Biochemist: The target is a metallo-beta-lactamase domain-containing protein from Rothia: MKMTKYTHSCIRLENEGRTLVLDPGNFAAEGEHATALEDADYLFVTHAHPDHFDGPSVLPLIAERAESQTPLKIWAPETVAQVIKEAVPAAEVTVVSSDSEFSIPGFEVKTYGGQHALIHPLIQTIANVGYLINGAVYHPGDSLVVPHRVRANTVLVPIHAPWSKVQEVIDFVIATGAQRVVPIHNGMINANGTGIIEGLVTNFGAKYGTELKHLNPGESIEVEA

The starting minibinder is: MRVEGKTREEFLREAEEALREVAENGTEPDALRLMVVLYLGYRDGVISPEEMKRLHDELWRPF

Folding the sequences together gives this model.
């Protein structure tokens, strides 16, 4: 399975002639969504925040595909699914919750989580779905909750957010026990912050047999299912 | 807020007012509802793509 990282938390997965894209957010460069979603069969969204679902850029693409012979098939939590259906009634959207599983051509999917990480008690939390793809790649969305009874080969790690401490990031990495971690949610930090956080994750992850692999937007790795 | 029967100027005035209300007292579900209205205003030709994007960026700025 080929995994390509795009800006922030956007990931493209290609397997058995099928393409899945997760979390095309609003930190993307101009034209990036068109590249990331090129010939995509499926779109998964973890939650409704604009850094994971860029409504202005993605809804027109969904609408265009809904009128084509190759409609984009979408899975998202109810909050995002309702937005997409209201904006584009012809869209093919399936509501997902945590603790579900399903199979689609090219991908076996299990879902985890259910709630966005706490930002502040005065801010209502929203739904967040973590996606395990082919038992091999885990995309947590905006959560550091470890998926139970799962040891994915590759875990996508939100390395920086207003809702996290680096301690929580490191403990998430250690507790998942993944062979490899790939930083995501990195669109709000500069090179200095990246160097410090990835250095800590690398050093502590290595003590538990985990490698950190940094991917710049457009860079790819092979992930074994 | 609704799109039907509004001029561009009426829509933009109401959208700016709704943006202020969300910024002051709104929740994320309130922001999501307004985002759909902004998209529908664009889809129906009431506002430009640039206006939709600007209003969307303003909508999420407090969050």
């Amino acid at each position: 399975m080929k995994m390509t990282k795009y800006t922030h938390s956007c990931i493209r997965l290609e397997n058995e002639g099928r393409t899945l894209v997760l979390d095309p957010g609003n930190f993307a460069a101009e034209g990036e969504h068109a590249t990331a979603l090129e010939d995509a069969d499926y779109l998964f969204v973890t939650h409704a925040h604009p850094d994971h679902f860029d409504g202005p850029s993605v809804l027109p693409l969904i609408a265009e595909r809904a009128e084509s012979q190759t409609p984009l098939k979408i899975w998202a939590p109810e909050t995002v699914a309702q937005v997409i259906k209201e904006a584009v009634p012809a869209a093919e959207v399936t509501v997902v919750s945590s603790d579900s599983e399903f199979s689609i051509p090219g991908f076996e999917v299990k879902t985890y989580g259910g709630q966005h990480a706490l930002i502040h008690p005065l801010i209502q939390t929203i739904a967040n779905v973590g996606y395990l793809i082919n038992g091999a790649v885990y995309h947590p969305g905006d959560s550091l909750v470890v998926p139970h009874r799962v040891r994915a080969n590759t875990v996508l790690v939100p390395i920086h957010a207003p809702w996290s401490k680096v301690q929580e990031v490191i403990d998430f990495v250690i507790a998942t026990g993944a062979q490899r971690v790939v930083p995501i949610h990195n669109g709000m930090i500069n090179a200095n912050g990246t160097g410090i956080i990835e250095g800590l994750v690398t050093n502590f992850g290595a003590k538990y047999g985990t490698e950190l692999k940094h991917l710049n937007p457009g860079e790819s790795i092979e992930v074994e299912a | 807020m609704r799109v039907e029967g509004k001029t561009r100027e009426e829509f933009l005035r109401e959208a700016e007012e709704a943006l202020r209300e969300v910024a002051e007292n709104g929740t994320e579900p309130d922001a999501l509802r307004l985002m759909v209205v902004l998209y529908l205003g664009y889809r129906d030709g009431v506002i430009s793509p640039e206006e939709m994007k600007r209003l969307h960026d303003e909508l999420w700025r407090p969050f």

Structural biologist: All structures and binding changes here are computed predictions, not laboratory measurements.

Biochemist: What does the first trial, T27N+L32R, do?

Structural biologist: Computed binding goes down, so the starting design remains the running best. Binder T27, in a loop, only grazes target Q124, while L32 in helix 2 rests on target A48 and V83. The variant has no reliable pose. A charged arginine probably suits that nonpolar patch poorly, though the substitutions are not tested separately.

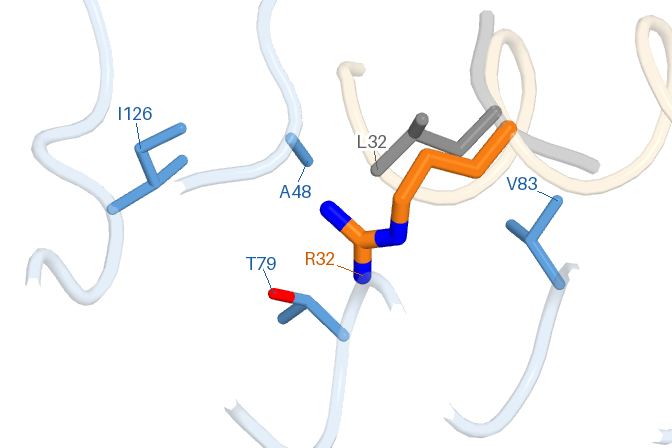
L32R beside target A48, T79, V83 and I126, with the old side chain gray, the new one orange and target residues blue. Each close-up shows one of several predicted models, with close polar atoms joined by dashes; the text goes by what most predictions agree on, which may be fewer bonds.

Biochemist: How about L40F+R61P?

Structural biologist: This pair is predicted to bind more tightly and becomes the running best. In helix 2, leucine 40 only brushes target E86 and A87, whereas the larger phenylalanine packs against A87. In the binder's tail, R61 has no lasting contact, and proline lightly touches target P50. Binder E28 also trades its hydrogen bond to target H49 for one to T79, and settles against A48 and T79. Better packing or a stiffer tail could be responsible.

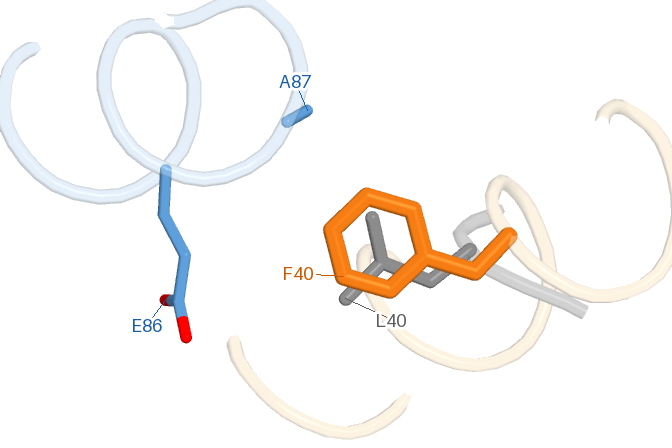
L40F with target E86 and A87.

Biochemist: And F40T+P62V?

Structural biologist: Computed binding falls sharply, so neither is kept. Threonine loses the phenylalanine's contact with target A87, and valine loses the tail proline's packing on target F27 and D51. Hydrogen bonds involving the backbone also vanish, from binder E28 to target Q124 and from binder F63 to target D51 and W163. The proline may hold the end of the chain in position.

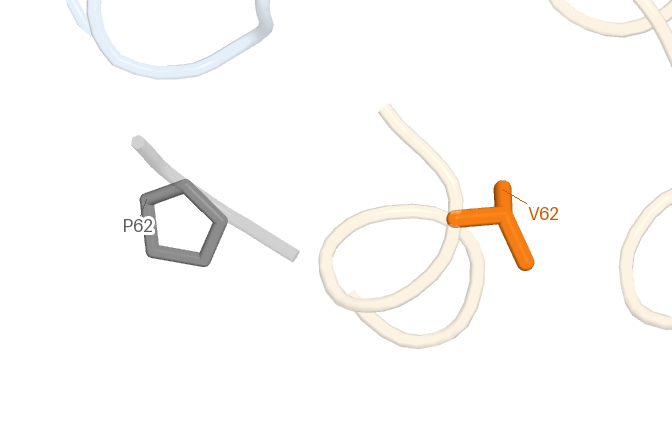
P62V, with the old binder laid onto the new pose.

Biochemist: What comes of L12V+V37I+P61F?

Structural biologist: It is predicted to bind more weakly and is dropped. Binder positions 12 and 37, in helices 1 and 2, make no steady target contact before or after. F61 packs on target H49 and P50, but its neighbor W60 loses those same partners, so the new ring may simply displace the tryptophan. Binder M35 gains target G55, while E28 loses its backbone hydrogen bond to target Q124.

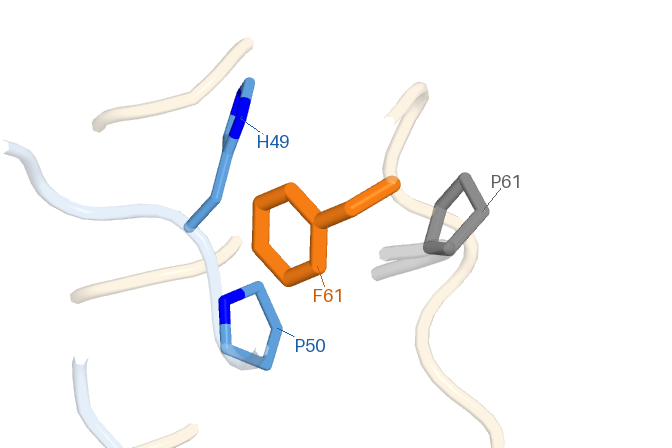
P61F with target H49 and P50.

Biochemist: Where does R2S+M35L+P49M lead?

Structural biologist: Computed binding goes up, and all three enter the running best. In helix 2, methionine 35 lies on target F53 and V83, whereas leucine meets G55, P56 and L59. In helix 3, M49 reaches target P60, which the proline did not. Binder K53 adds a hydrogen bond to target S57, and position 2 stays out of contact. Fuller nonpolar coverage of this target helix is a plausible cause, but no single substitution can take the credit.

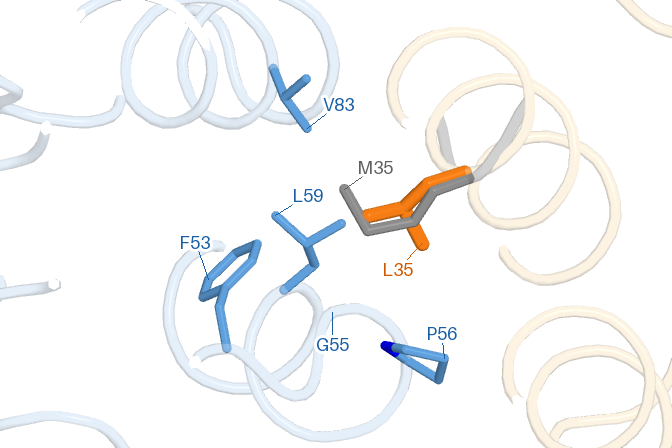
M35L with target F53, G55, P56, L59 and V83.

Biochemist: What about L32F+Y42V+F63V?

Structural biologist: The prediction is much weaker binding, with no dependable pose, so the running best stands. Binder L32 normally sits against target A48, T79 and V83, and Y42 in the same helix covers target P60. The terminal F63 packs on target H49, I119 and I123, with backbone hydrogen bonds to D51, W163 and H185. Phenylalanine might crowd the first site, while the small valines might leave the others underfilled.

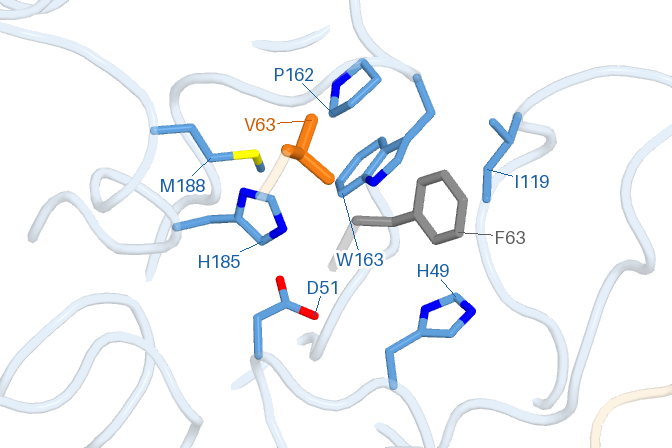
F63V laid onto the earlier design's pose, with target H49, D51, I119, P162, W163, H185 and M188.

Biochemist: How does L19A+E50A fare?

Structural biologist: It is predicted to bind more tightly and becomes the running best. Neither binder position, in helices 1 and 3, steadily touches the target before or after. Binder P62 gains target M188, while W60 loses target A48 and E28 loses its backbone hydrogen bond to target Q124. These contacts do not clearly explain the gain.

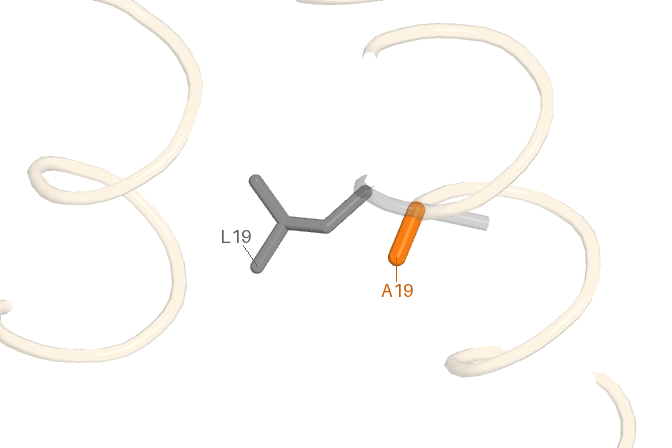
L19A in the binder.

Biochemist: What happens with E28K+Y42I+W60I?

Structural biologist: Computed binding drops steeply, and the set is discarded. In the running best, E28 in helix 2 packs on target A48, T79 and I126 and hydrogen-bonds to T79. Binder Y42 lies on target P60, and W60 on target H49 and P50. The variant reverses a charge and removes aromatic rings, which stack well on prolines. Any of these could matter, and its pose is too uncertain to say which.

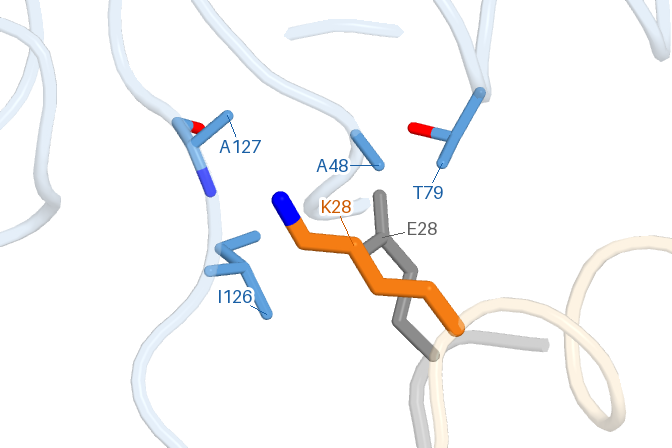
E28K laid onto the earlier design's pose, with target A48, T79, I126 and A127.

Biochemist: And E28N+L35F?

Structural biologist: This is predicted to bind far more weakly, leaving the running best unchanged. No trustworthy pose emerges. Asparagine is shorter than glutamate and may not reach target T79, while phenylalanine may be too bulky where leucine fits against target G55, P56 and L59.

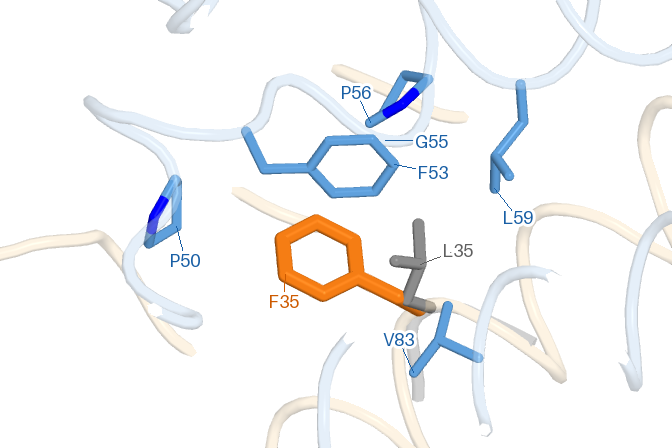
L35F with target P50, F53, G55, P56, L59 and V83.

Biochemist: What does G5P+V22L do?

Structural biologist: Computed binding stays about level, and the pair is not adopted. Binder position 5, in a loop, and position 22, in helix 1, have no steady target contact in either form. Binder K53 loses its hydrogen bond to target S57, apparently at little cost.

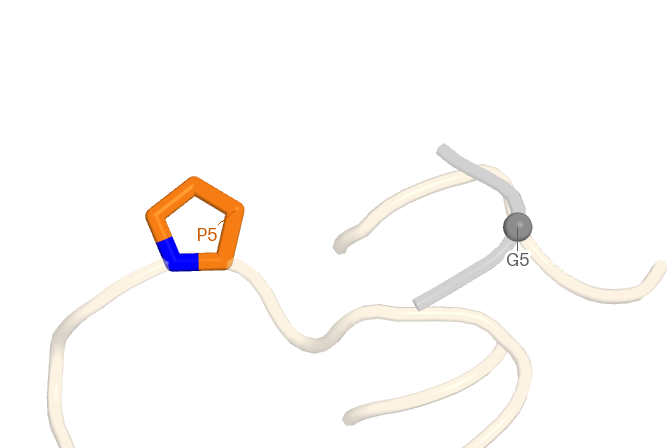
G5P, with the old binder laid onto the new pose.

Biochemist: How about E28H+Y39H+F63L?

Structural biologist: Predicted binding is much weaker, so none is kept. Besides altering binder E28's contact with target T79, this puts a smaller, more polar ring at Y39, which in helix 2 spans target L59, P60 and A87. It also removes the F63 ring from target H49 and I119. Lost nonpolar packing is a reasonable guess, but there is no credible pose to check.

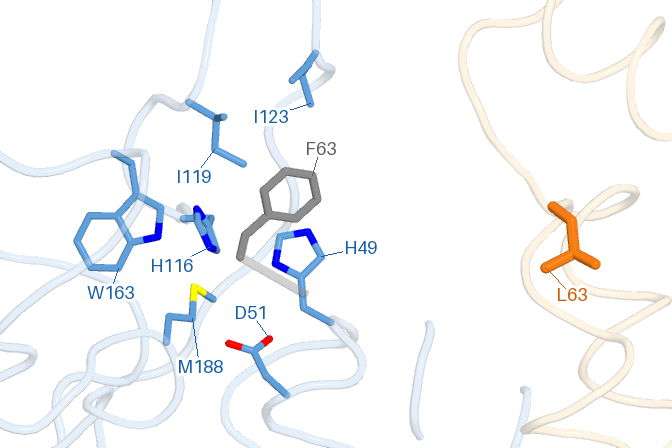
F63L laid onto the earlier design's pose, with target H49, D51, H116, I119, I123, W163 and M188.

Biochemist: What is the result of V36I+K53Y?

Structural biologist: Computed binding goes down a long way, and the running best holds. In helix 2, valine 36 touches target V83 and E86, while isoleucine shifts to E86 and A87. In helix 3, K53 forms a salt bridge with target D54, packs on P56 and hydrogen-bonds to S57. Tyrosine still touches them and hydrogen-bonds to D54, but has no positive charge. Losing the salt bridge or the V83 contact may outweigh binder W60 regaining target A48.

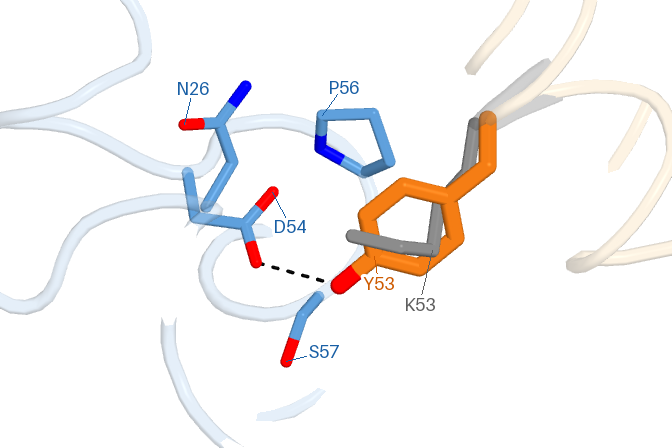
K53Y with target N26, D54, P56 and S57.

Biochemist: And V46I alone?

Structural biologist: Predicted binding is essentially unchanged, so valine stays. This binder loop position makes no steady target contact with either side chain, so the extra carbon seems to add nothing.

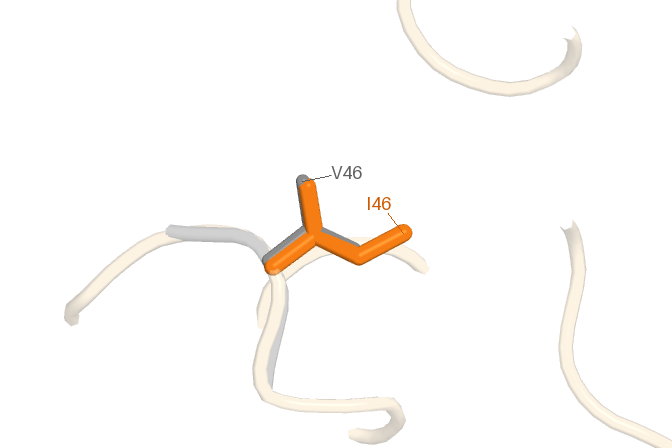
V46I in the binder.

Biochemist: What about G5P by itself?

Structural biologist: There is no appreciable change in computed binding, and it is not carried forward. As when paired with V22L, the proline makes no lasting contact with the target.

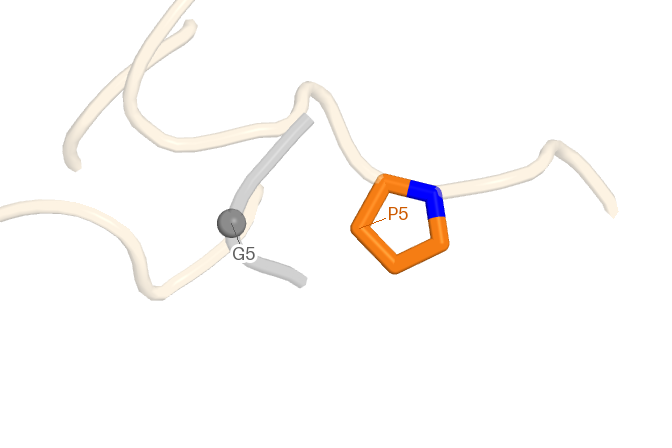
G5P alone, with the old binder laid onto the new pose.

Biochemist: What does P29E do?

Structural biologist: It is predicted to bind more tightly and becomes the running best. Neither residue steadily contacts the target, but the adjacent binder E28 recovers its backbone hydrogen bond to target Q124, and binder F63 packs on target I123 again. The effect looks indirect, perhaps because removing proline lets the start of helix 2 adjust.

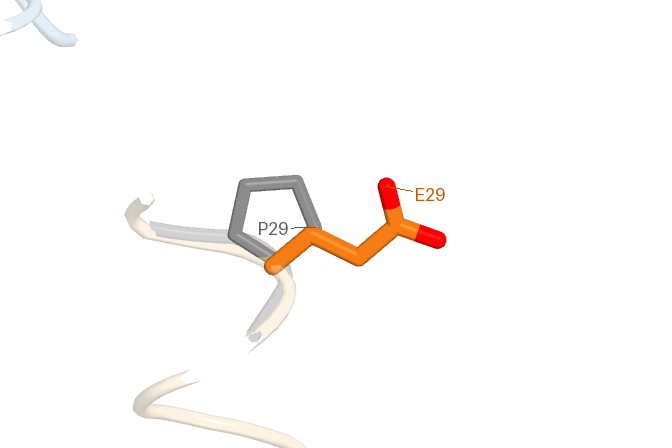
P29E in the binder.

Biochemist: How does L35E+K53R turn out?

Structural biologist: Computed binding falls heavily, so both are rejected. Glutamate packs on target G55 and hydrogen-bonds to its backbone, but gives up leucine's contacts with P56 and L59. Arginine keeps the salt bridge to target D54 and the packing on P56, but loses the bond to S57. Binder H56 gains target P50, while binder D57, W60 and P62 lose target N26, H49 and F27, respectively. Since the salt bridge survives, I suspect the charge placed on a nonpolar patch at binder position 35.

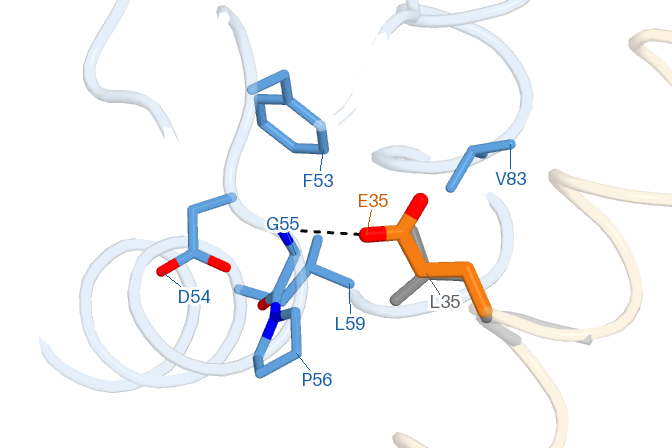
L35E with target F53, D54, G55, P56, L59 and V83.

Biochemist: And L35A+K53F?

Structural biologist: It is predicted to bind much more weakly, has no convincing pose and is set aside. Alanine is probably too small to cover target G55, P56 and L59, and phenylalanine can neither pair with the charge of target D54 nor hydrogen-bond to S57.

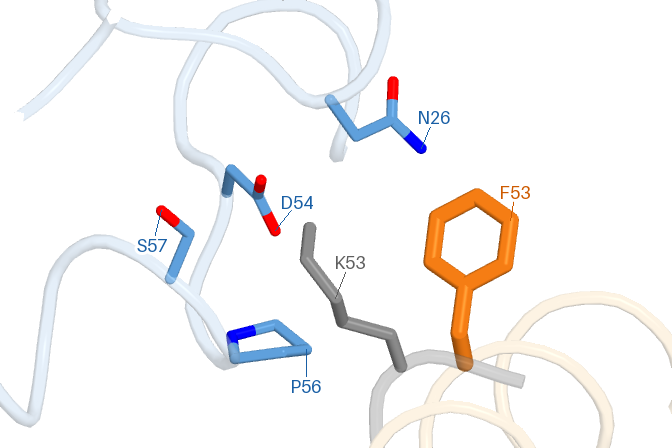
K53F with target N26, D54, P56 and S57.

Biochemist: Which design is best overall?

Structural biologist: The one carrying R2S+L19A+P29E+M35L+L40F+P49M+E50A+R61P. It is predicted to bind far more tightly than the start, with a confidently modelled interface.

Its sequence is: MSVEGKTREEFLREAEEAAREVAENGTEEDALRLLVVLYFGYRDGVISMAEMKRLHDELWPPF

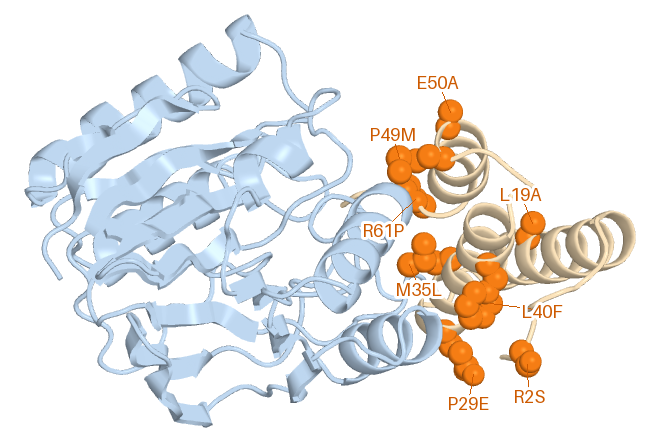
The final complex, with the target pale blue, the binder pale orange and side chains that differ from the start as orange spheres.

Biochemist: What does this target want from a binder?

Structural biologist: The predictions favor close nonpolar packing on the target helices around P56 to P60 and V83 to A87. On the binder, that means medium aliphatic side chains at L32, L35 and V36, aromatics at Y39, F40 and Y42, and methionines at 49 and 52. They also favor glutamate at binder position 28 for target T79, lysine at 53 for target D54 and S57, and glutamate over proline at 29. In the binder's tail, W60 covers target H49 and P50, prolines at 61 and 62 may set the shape, and F63 combines ring packing with backbone hydrogen bonds to target D51, W163 and H185.

They argue against charges at binder positions 32 and 35, much larger or smaller side chains at 35, loss of the interface aromatics, and replacement of E28 or K53. Those warnings come from combined substitutions, so each is less certain on its own.